Mutations in a minibinder designed against a TPM domain-containing protein

The target was a TPM domain-containing protein from Pseudomonadota, possibly a single domain of it.

Target sequence: MTTAVGAQALAKSRLRRWVSHVATTPMTVRRVFPPHVLAAIGGAIELAEAGHSGEIRFVVEGSLPWAFLRRNAPVRRRALALFSELRVWDTEHNNGVLIYVELADRGVEIVADRGIAKRVEPATWHRICQALKDQCKAGQFEAGAVGAVQEVGALLQCHFPLAPGETRVNELPDRPLAI

Starting binder sequence: SEERRRVFEEFKREARELLRVARANGSMSFEQRKQVIALIFLYIRQLKEKGVGLTREEFLEVLEVIKEEGFEDVLKEVLEEQPEVREIYERLMN

Predicted starting complex, target first:
């Protein structure tokens, strides 16, 4: 195995990634996640949250910020940063969940706070991510996103159900964020 | 070598594609176009760090691609504003 071949393979992947990111425009995001799709996702979040005390945030982003691209950061690094920036950790029972879709890399990440993460097998998050990726690949962005929200909602309802007569306190915005 | 030349030719093709996509993206600001030029130079530095440094002749070919794709004015501003990019440029030209 030669060093030149290894160096080229790594470098070529980086350039192709940059081309994809530069090619992705704000219009790409709006075409794939138009206002009515974002509204449908928001509605699915509201419905899912009716049965549990957890919080779900959905974020779609066209391309990574410059700081992440220049460092060749993985999509999950961006998802972790957004989890922090959007204060998804700021829930009483540590049961906030971020669903992040990044269009240029075709990435899907779920970042679950420790309260729900310790109750759910990692393979379950992977399965939900993969299903959303497959739906996006098939052009079914709304159905994929709503389905992922519903699956995460079911997990939260299973582990953090509202008690009879308990009033839900909405700790995070339900409206999806498109960047 | 033949393998080394193939690596460079692929880099040049990919750099041209990156510049063409950037030119075609009407929503990119001049500042973002400077970022694209900076990425190309950071990539050149990374190749050198991995043992695949460009010759002066190869670098001149890259500069010609930048000029052909309409980024010469962008490059000039990057070289004036970004010492890291200017250092790469000067090392390859000297």
């Amino acid at each position: 195995m030669t060093t030149a071949v290894g160096a080229q393979a790594l470098a070529k992947s980086r350039l192709r990634r940059w081309v994809s990111h530069v090619a992705t425009t704000p219009m790409t995001v709006r075409r794939v996640f138009p206002p009515h799709v974002l509204a449908a996702i928001g509605g699915a979040i509201e419905l899912a949250e009716a049965g549990h005390s957890g919080e779900i945030r959905f974020v779609v982003e066209g391309s990574l910020p410059w700081a992440f691209l220049r460092r060749n950061a993985p999509v999950r690094r961006r998802a972790l940063a957004l989890f922090s920036e959007l204060r998804v950790w700021d829930t009483e029972h540590n049961n906030g969940v971020l669903i992040y879709v990044e269009l240029a890399d075709r990435g899907v990440e779920i970042v679950a706070d420790r309260g729900i993460a310790k109750r759910v097998e990692p393979a379950t998050w992977h399965r939900i991510c993969q299903a959303l990726k497959d739906q996006c690949k098939a052009g079914q962005f709304e159905a994929g996103a709503v389905g992922a929200v519903q699956e995460v909602g079911a997990l939260l309802q299973c582990h953090f159900p509202l008690a009879p007569g308990e009033t839900r306190v909405n700790e995070l915005p339900d409206r999806p964020l498109a960047i | 070598s033949e393998e080394r030349r193939r690596v460079f030719e692929e880099f040049k093709r990919e750099a041209r594609e990156l510049l063409r996509v950037a030119r075609a993206n009407g929503s990119m600001s001049f500042e973002q176009r400077k970022q694209v030029i900076a990425l190309i130079f950071l990539y050149i530095r990374q190749l050198k760090e991995k043992g695949v440094g460009l010759t002066r002749e190869e670098f001149l070919e890259v500069l010609e691609v930048i000029k052909e794709e309409g980024f010469e004015d962008v490059l000039k501003e990057v070289l004036e504003e970004q010492p890291e990019v200017r250092e790469i440029y000067e090392r390859l030209m000297n």

Every structure and binding effect described here was predicted by computation, not measured.

Round 1 combined A22I in the binder's first helix with V36L and L39M in its second. Ala22 and Val36 had grazed target Val22, while Leu39 lay against target Trp18 and Trp66. The variant came out far behind the starting design in the prediction and was dropped. It could not be placed reliably on the target, so no contacts explained the loss.

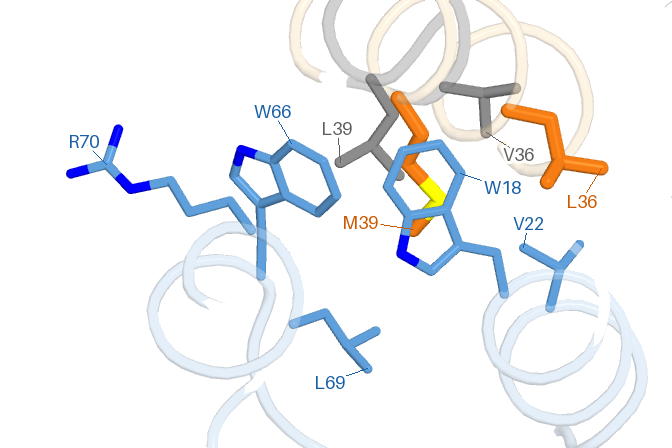
L39M and V36L near target Trp18, Val22 and Trp66, with old side chains gray, new ones orange and target residues blue. Here and below, any dashes link polar atoms that lie close in one sampled model; the text counts only contacts that most of the models share.

Round 2 made Y43R in the second helix, where the tyrosine had touched target Ala11, Leu15 and Trp18. A far weaker binder was expected, and the mutation was discarded. No dependable binding position emerged; the arginine may have been repelled by nearby target Arg14.

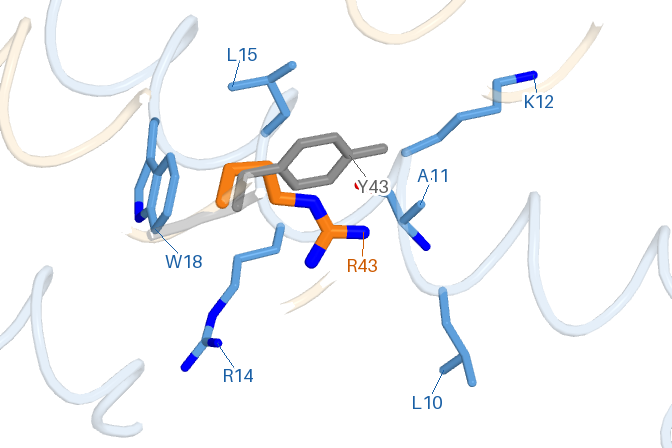
Y43R beside target Ala11, Arg14, Leu15 and Trp18.

Round 3 paired V7L in the first helix with N25P in the following loop. Val7 had touched target Gln8, and Asn25 had hydrogen-bonded to the backbone of target Val22. The prediction put the pair far behind, leaving the starting design in place. The modelled complex was uncertain. Proline cannot donate that hydrogen bond, a plausible cost, although neither mutation was tested alone.

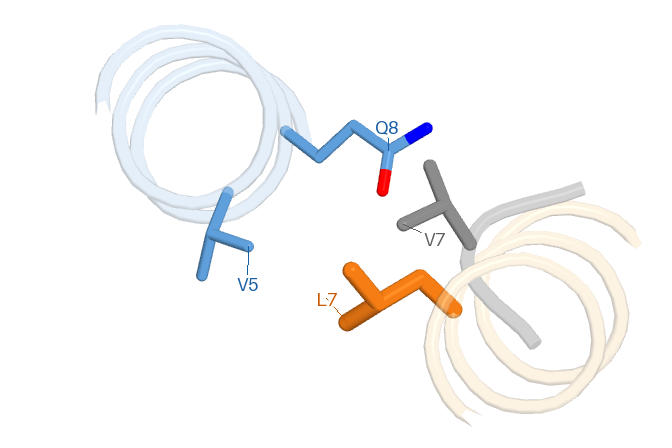
V7L near target Val5 and Gln8.

Round 4 tried Y43E, again replacing the tyrosine that rested on target Ala11, Leu15 and Trp18. This variant came out ahead in the prediction and became the best design so far. Glu43 kept contact with target Leu15 and formed a salt bridge to target Arg14, while binder Glu10 gained one to target Arg16. Together with the arginine result, this suggested that position 43 benefited from a charge opposite to that of Arg14.

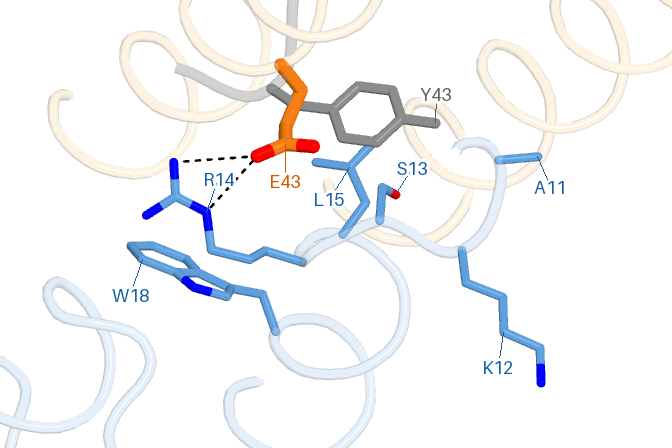
Y43E beside target Arg14, Leu15 and Trp18.

Round 5 introduced Q32L, Q35Y and E43D along the second helix. Both glutamines had leaned on target Trp66, and Glu43 had paired with target Arg14. Predicted binding was much weaker, and the set was rejected. No trustworthy placement was found. Aspartate may have been too short to hold the salt bridge, but the changes near Trp66 could equally have been responsible.

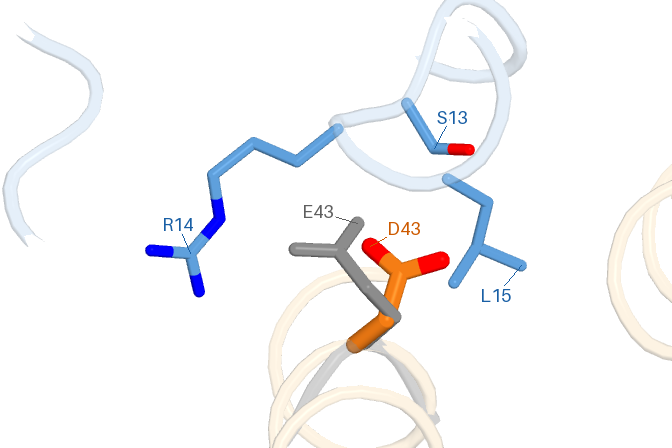
E43D near target Arg14 and Leu15, with the variant laid onto the earlier design's pose.

Round 6 made L39F and L47F in the second helix. Leu39 now lay against target Arg14, Leu15 and Trp18, whereas Leu47 only brushed target Leu10. The result was expected to be a stronger binder, and both mutations were kept. Phe39 met the same three residues, perhaps filling the space more fully with its ring. Phe47 found no consistent partner, and the salt bridges from binder Glu10 and Glu14 to target Arg16 disappeared.

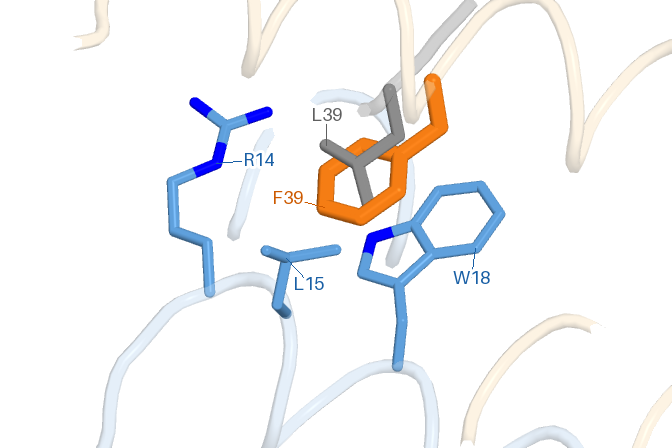
L39F against target Arg14, Leu15 and Trp18.

Round 7 combined E10F in the first helix with Q46M and K50A in the second. Glu10 and Lys50 had no lasting contact, and Gln46 scarcely reached target Arg14. The trio moved ahead in the prediction and was carried forward. Phe10 lay on target Lys12 and Arg16, Met46 on target Leu10, Ala11 and Arg14, and Ala50 on target Ala7 and Gln8. Binder Phe47 also engaged target Ala11 and Lys12. Nonpolar side chains probably suited this helix's small residues and the hydrocarbon stems of its basic ones, though no single mutation could be credited.

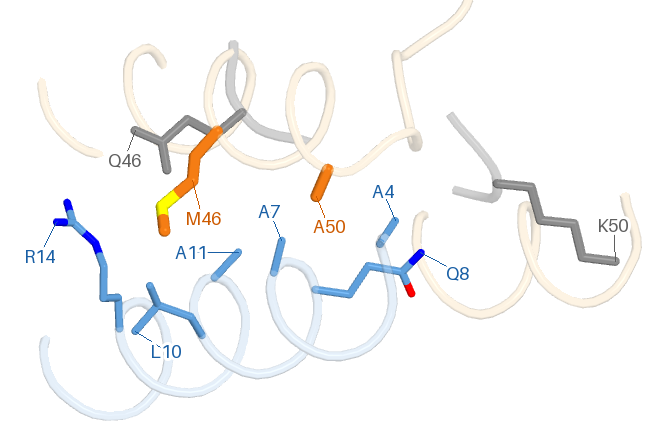
Q46M and K50A near target Ala7, Gln8, Leu10, Ala11 and Arg14, with the old binder laid onto the new pose.

Round 8 tested F10E and F47R. Phe10 had covered target Lys12 and Arg16, and Phe47 target Ala11 and Lys12. The variant fell behind the best design so far in the prediction and was set aside. Glu10 formed a salt bridge to target Lys12, but Arg47 made no stable contact, and binder Met46 lost target Leu10 and Ala11. The charge pair apparently did not repay the lost packing.

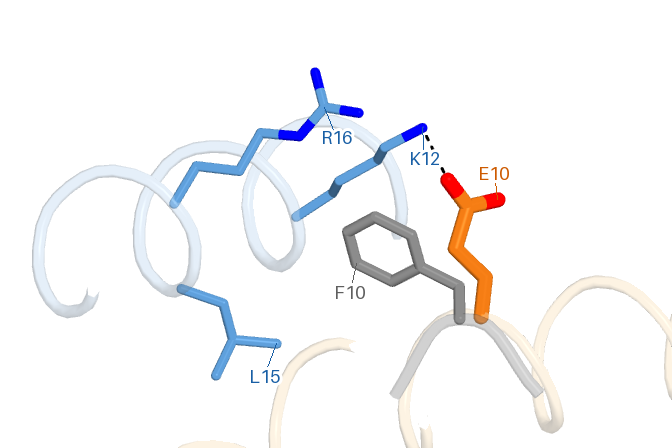
F10E near target Lys12, Leu15 and Arg16.

Round 9 made E14D, shortening a first-helix residue that had touched target Leu15. The computed outcome was weaker binding, so Glu14 stayed. Asp14 still met Leu15 and, like binder Glu17, gained a salt bridge to target Arg16, yet binder Phe10 lost target Lys12 and Arg16. Drawing the arginine toward these acids may have cost a more useful contact with the ring.

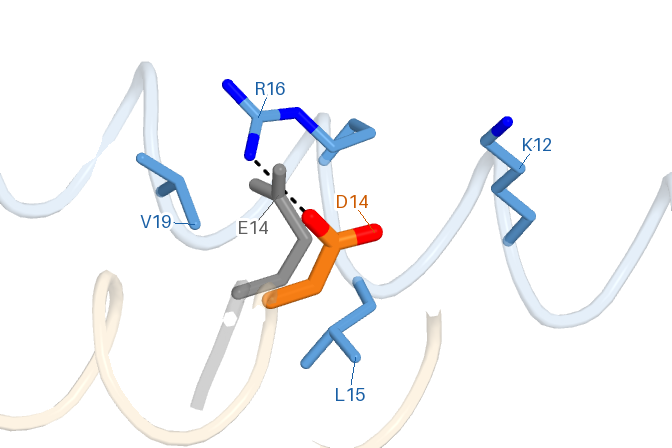
E14D near target Lys12, Leu15 and Arg16.

Round 10 brought together F10K, V36F and M46Q. Phe10 had contacted target Lys12 and Arg16, Val36 target Trp66, and Met46 target Leu10, Ala11 and Arg14. This design trailed by a wide margin in the prediction and was not kept. The binder shifted: Phe36 reached target Trp18, Val22 and Trp66, while Lys10 and Gln46 made little or no contact. Added bulk at one end and lost nonpolar packing at the other may both have contributed.

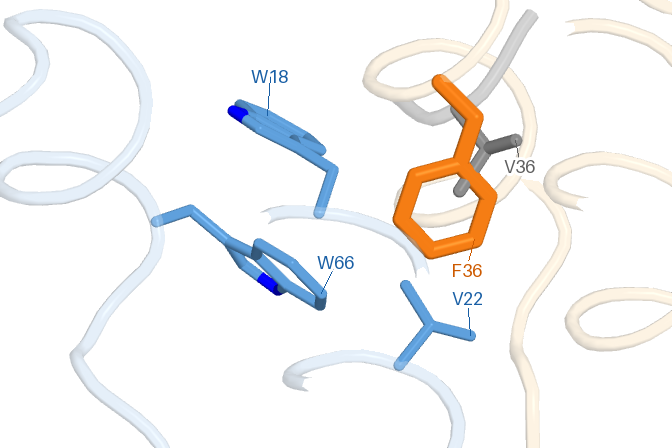
V36F among target Trp18, Val22 and Trp66.

Round 11 tried E14V at the glutamate resting on target Leu15. It was expected to bind more weakly and was discarded. Val14 also touched Leu15, so the contacts did not explain the result. Valine, like aspartate, favors helices less than glutamate does, which might account for both outcomes at this position.

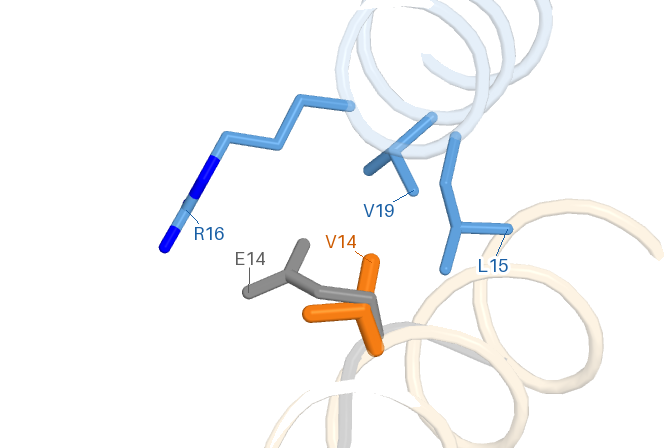
E14V near target Leu15, Arg16 and Val19.

Round 12 paired M46Q with A50G. Met46 had rested on target Leu10, Ala11 and Arg14, and Ala50 on target Ala7 and Gln8. The pair came out behind in the prediction, and neither was retained. Gln46 only skimmed target Arg14, Gly50 had no persistent contact, and binder Phe47 lost target Ala11 and Lys12. Reduced nonpolar surface and glycine's flexibility probably loosened this end of the second helix.

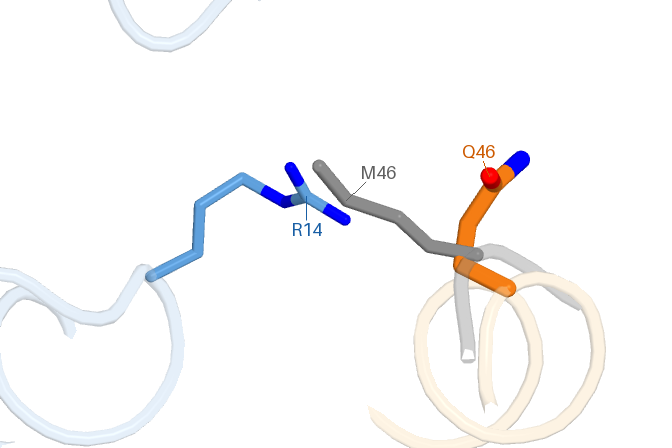
M46Q beside target Arg14, with the old binder laid onto the new pose.

Round 13 comprised F10M, Q32H and F39G. Phe10 had met target Lys12 and Arg16, Gln32 target Trp66, and Phe39 target Arg14, Leu15 and Trp18. A much weaker binder was predicted, and the best design so far stood. The binder moved, Met10 and His32 held no regular contacts, and Gly39 hardly reached target Trp18 and Trp66. Removing the central ring likely left a gap, although its effect was not isolated.

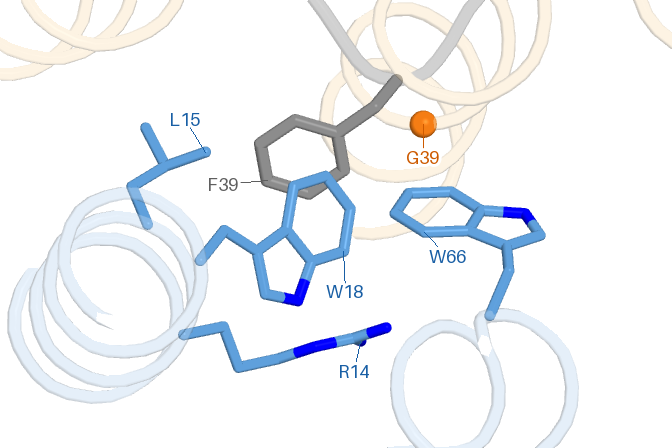
F39G near target Arg14, Leu15, Trp18 and Trp66.

Round 14 made S27K in the loop, along with Q35E and A50W. Ser27 had touched target Pro26, and Ala50 target Ala7 and Gln8; Gln35 had lain on target Trp66 and hydrogen-bonded to target Arg70. The prediction placed this variant far behind, and it was dropped. Lys27 had no settled contact, Glu35 formed a salt bridge to target Arg70, and Trp50 met target Ala7 and Leu10. Binder Asn25, Val36 and Met46 each lost packing, perhaps because the tryptophan or the new charges disturbed the fit.

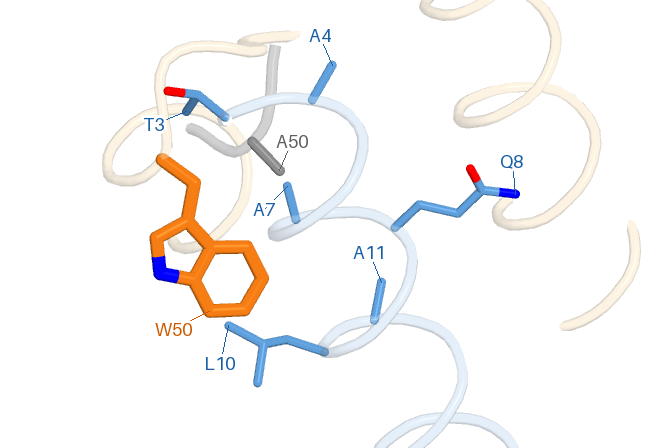
A50W near target Ala7, Gln8 and Leu10.

Round 15 tested F39L alone, exchanging the ring that lay on target Arg14, Leu15 and Trp18 for the original leucine. Modelled binding weakened, so Phe39 remained. Leu39 kept target Trp18 but otherwise met target Trp66 and Arg70, and binder Phe11 lost target Leu15. This isolated a benefit of phenylalanine, probably its broader coverage of the target helix.

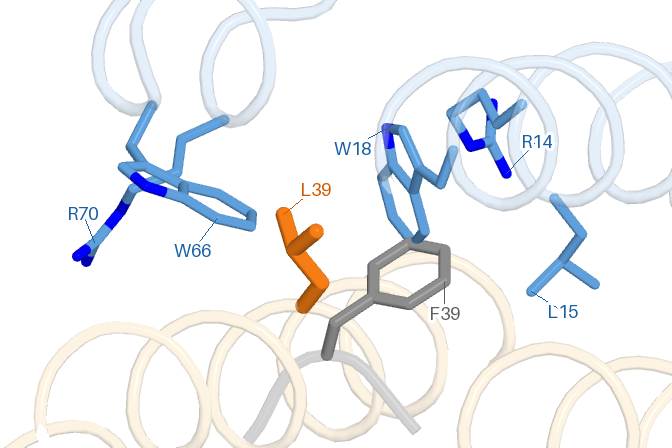
F39L among target Arg14, Leu15, Trp18, Trp66 and Arg70.

Round 16 combined E14D and Q35A. Glu14 had touched target Leu15, and Gln35 target Trp66 and Arg70. The design was expected to be a weaker binder and was not adopted. Ala35 kept Trp66 but could not hydrogen-bond to Arg70. As in round 9, Asp14 paired with target Arg16 while binder Phe10 lost its contacts, suggesting the same unfavorable trade.

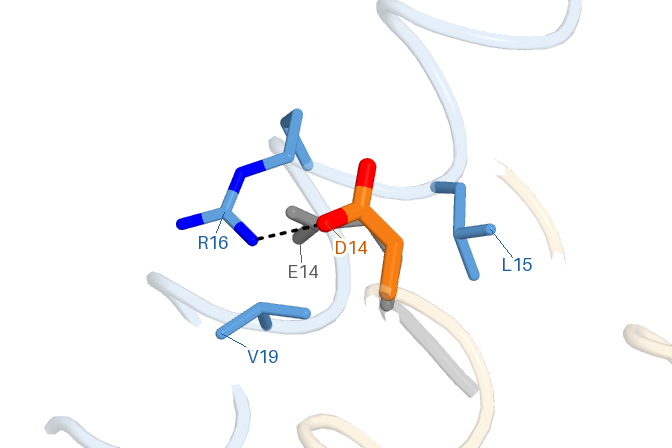
E14D beside target Leu15, Arg16 and Val19.

The best design overall came from round 7. It carried E10F, L39F, Y43E, Q46M, L47F and K50A, had a confidently modelled interface, and came out far ahead of the start in the prediction.

Final binder sequence: SEERRRVFEFFKREARELLRVARANGSMSFEQRKQVIAFIFLEIRMFKEAGVGLTREEFLEVLEVIKEEGFEDVLKEVLEEQPEVREIYERLMN

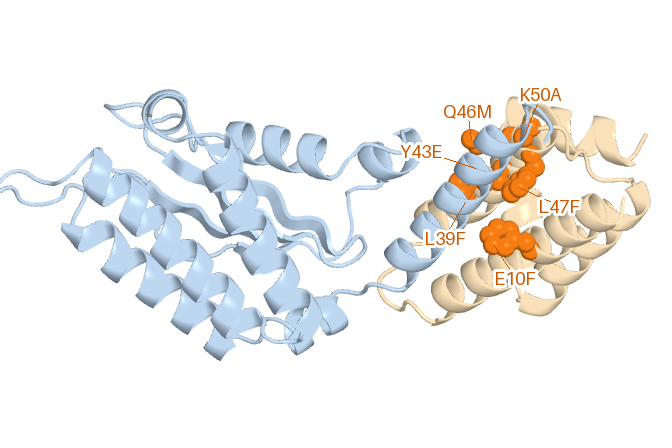
The final complex, with the target pale blue, the binder pale orange and side chains that differ from the start as orange spheres.

The predictions favored a binder that covered the target helix from Ala7 to Ala23 with mostly nonpolar side chains. Single mutations gave the clearest support to binder Phe39 against target Arg14, Leu15 and Trp18, to Glu43 opposite target Arg14, and to Glu14, rather than aspartate or valine, beside target Leu15. Grouped mutations supported aromatic rings at binder positions 10 and 47 near target Lys12, methionine at 46 and a small alanine at 50. They were also consistent with keeping the hydrogen bonds from binder Asn25 to the target Val22 backbone and from binder Gln35 to target Arg70.

The predictions disfavored arginine at binder position 43 and a smaller residue at 39. With less certainty, they argued against proline at 25, charged or polar replacements at 10, 46 and 47, and glycine or tryptophan at 50. Designs that gained salt bridges to target Lys12, Arg16 or Arg70 while giving up packing came out behind.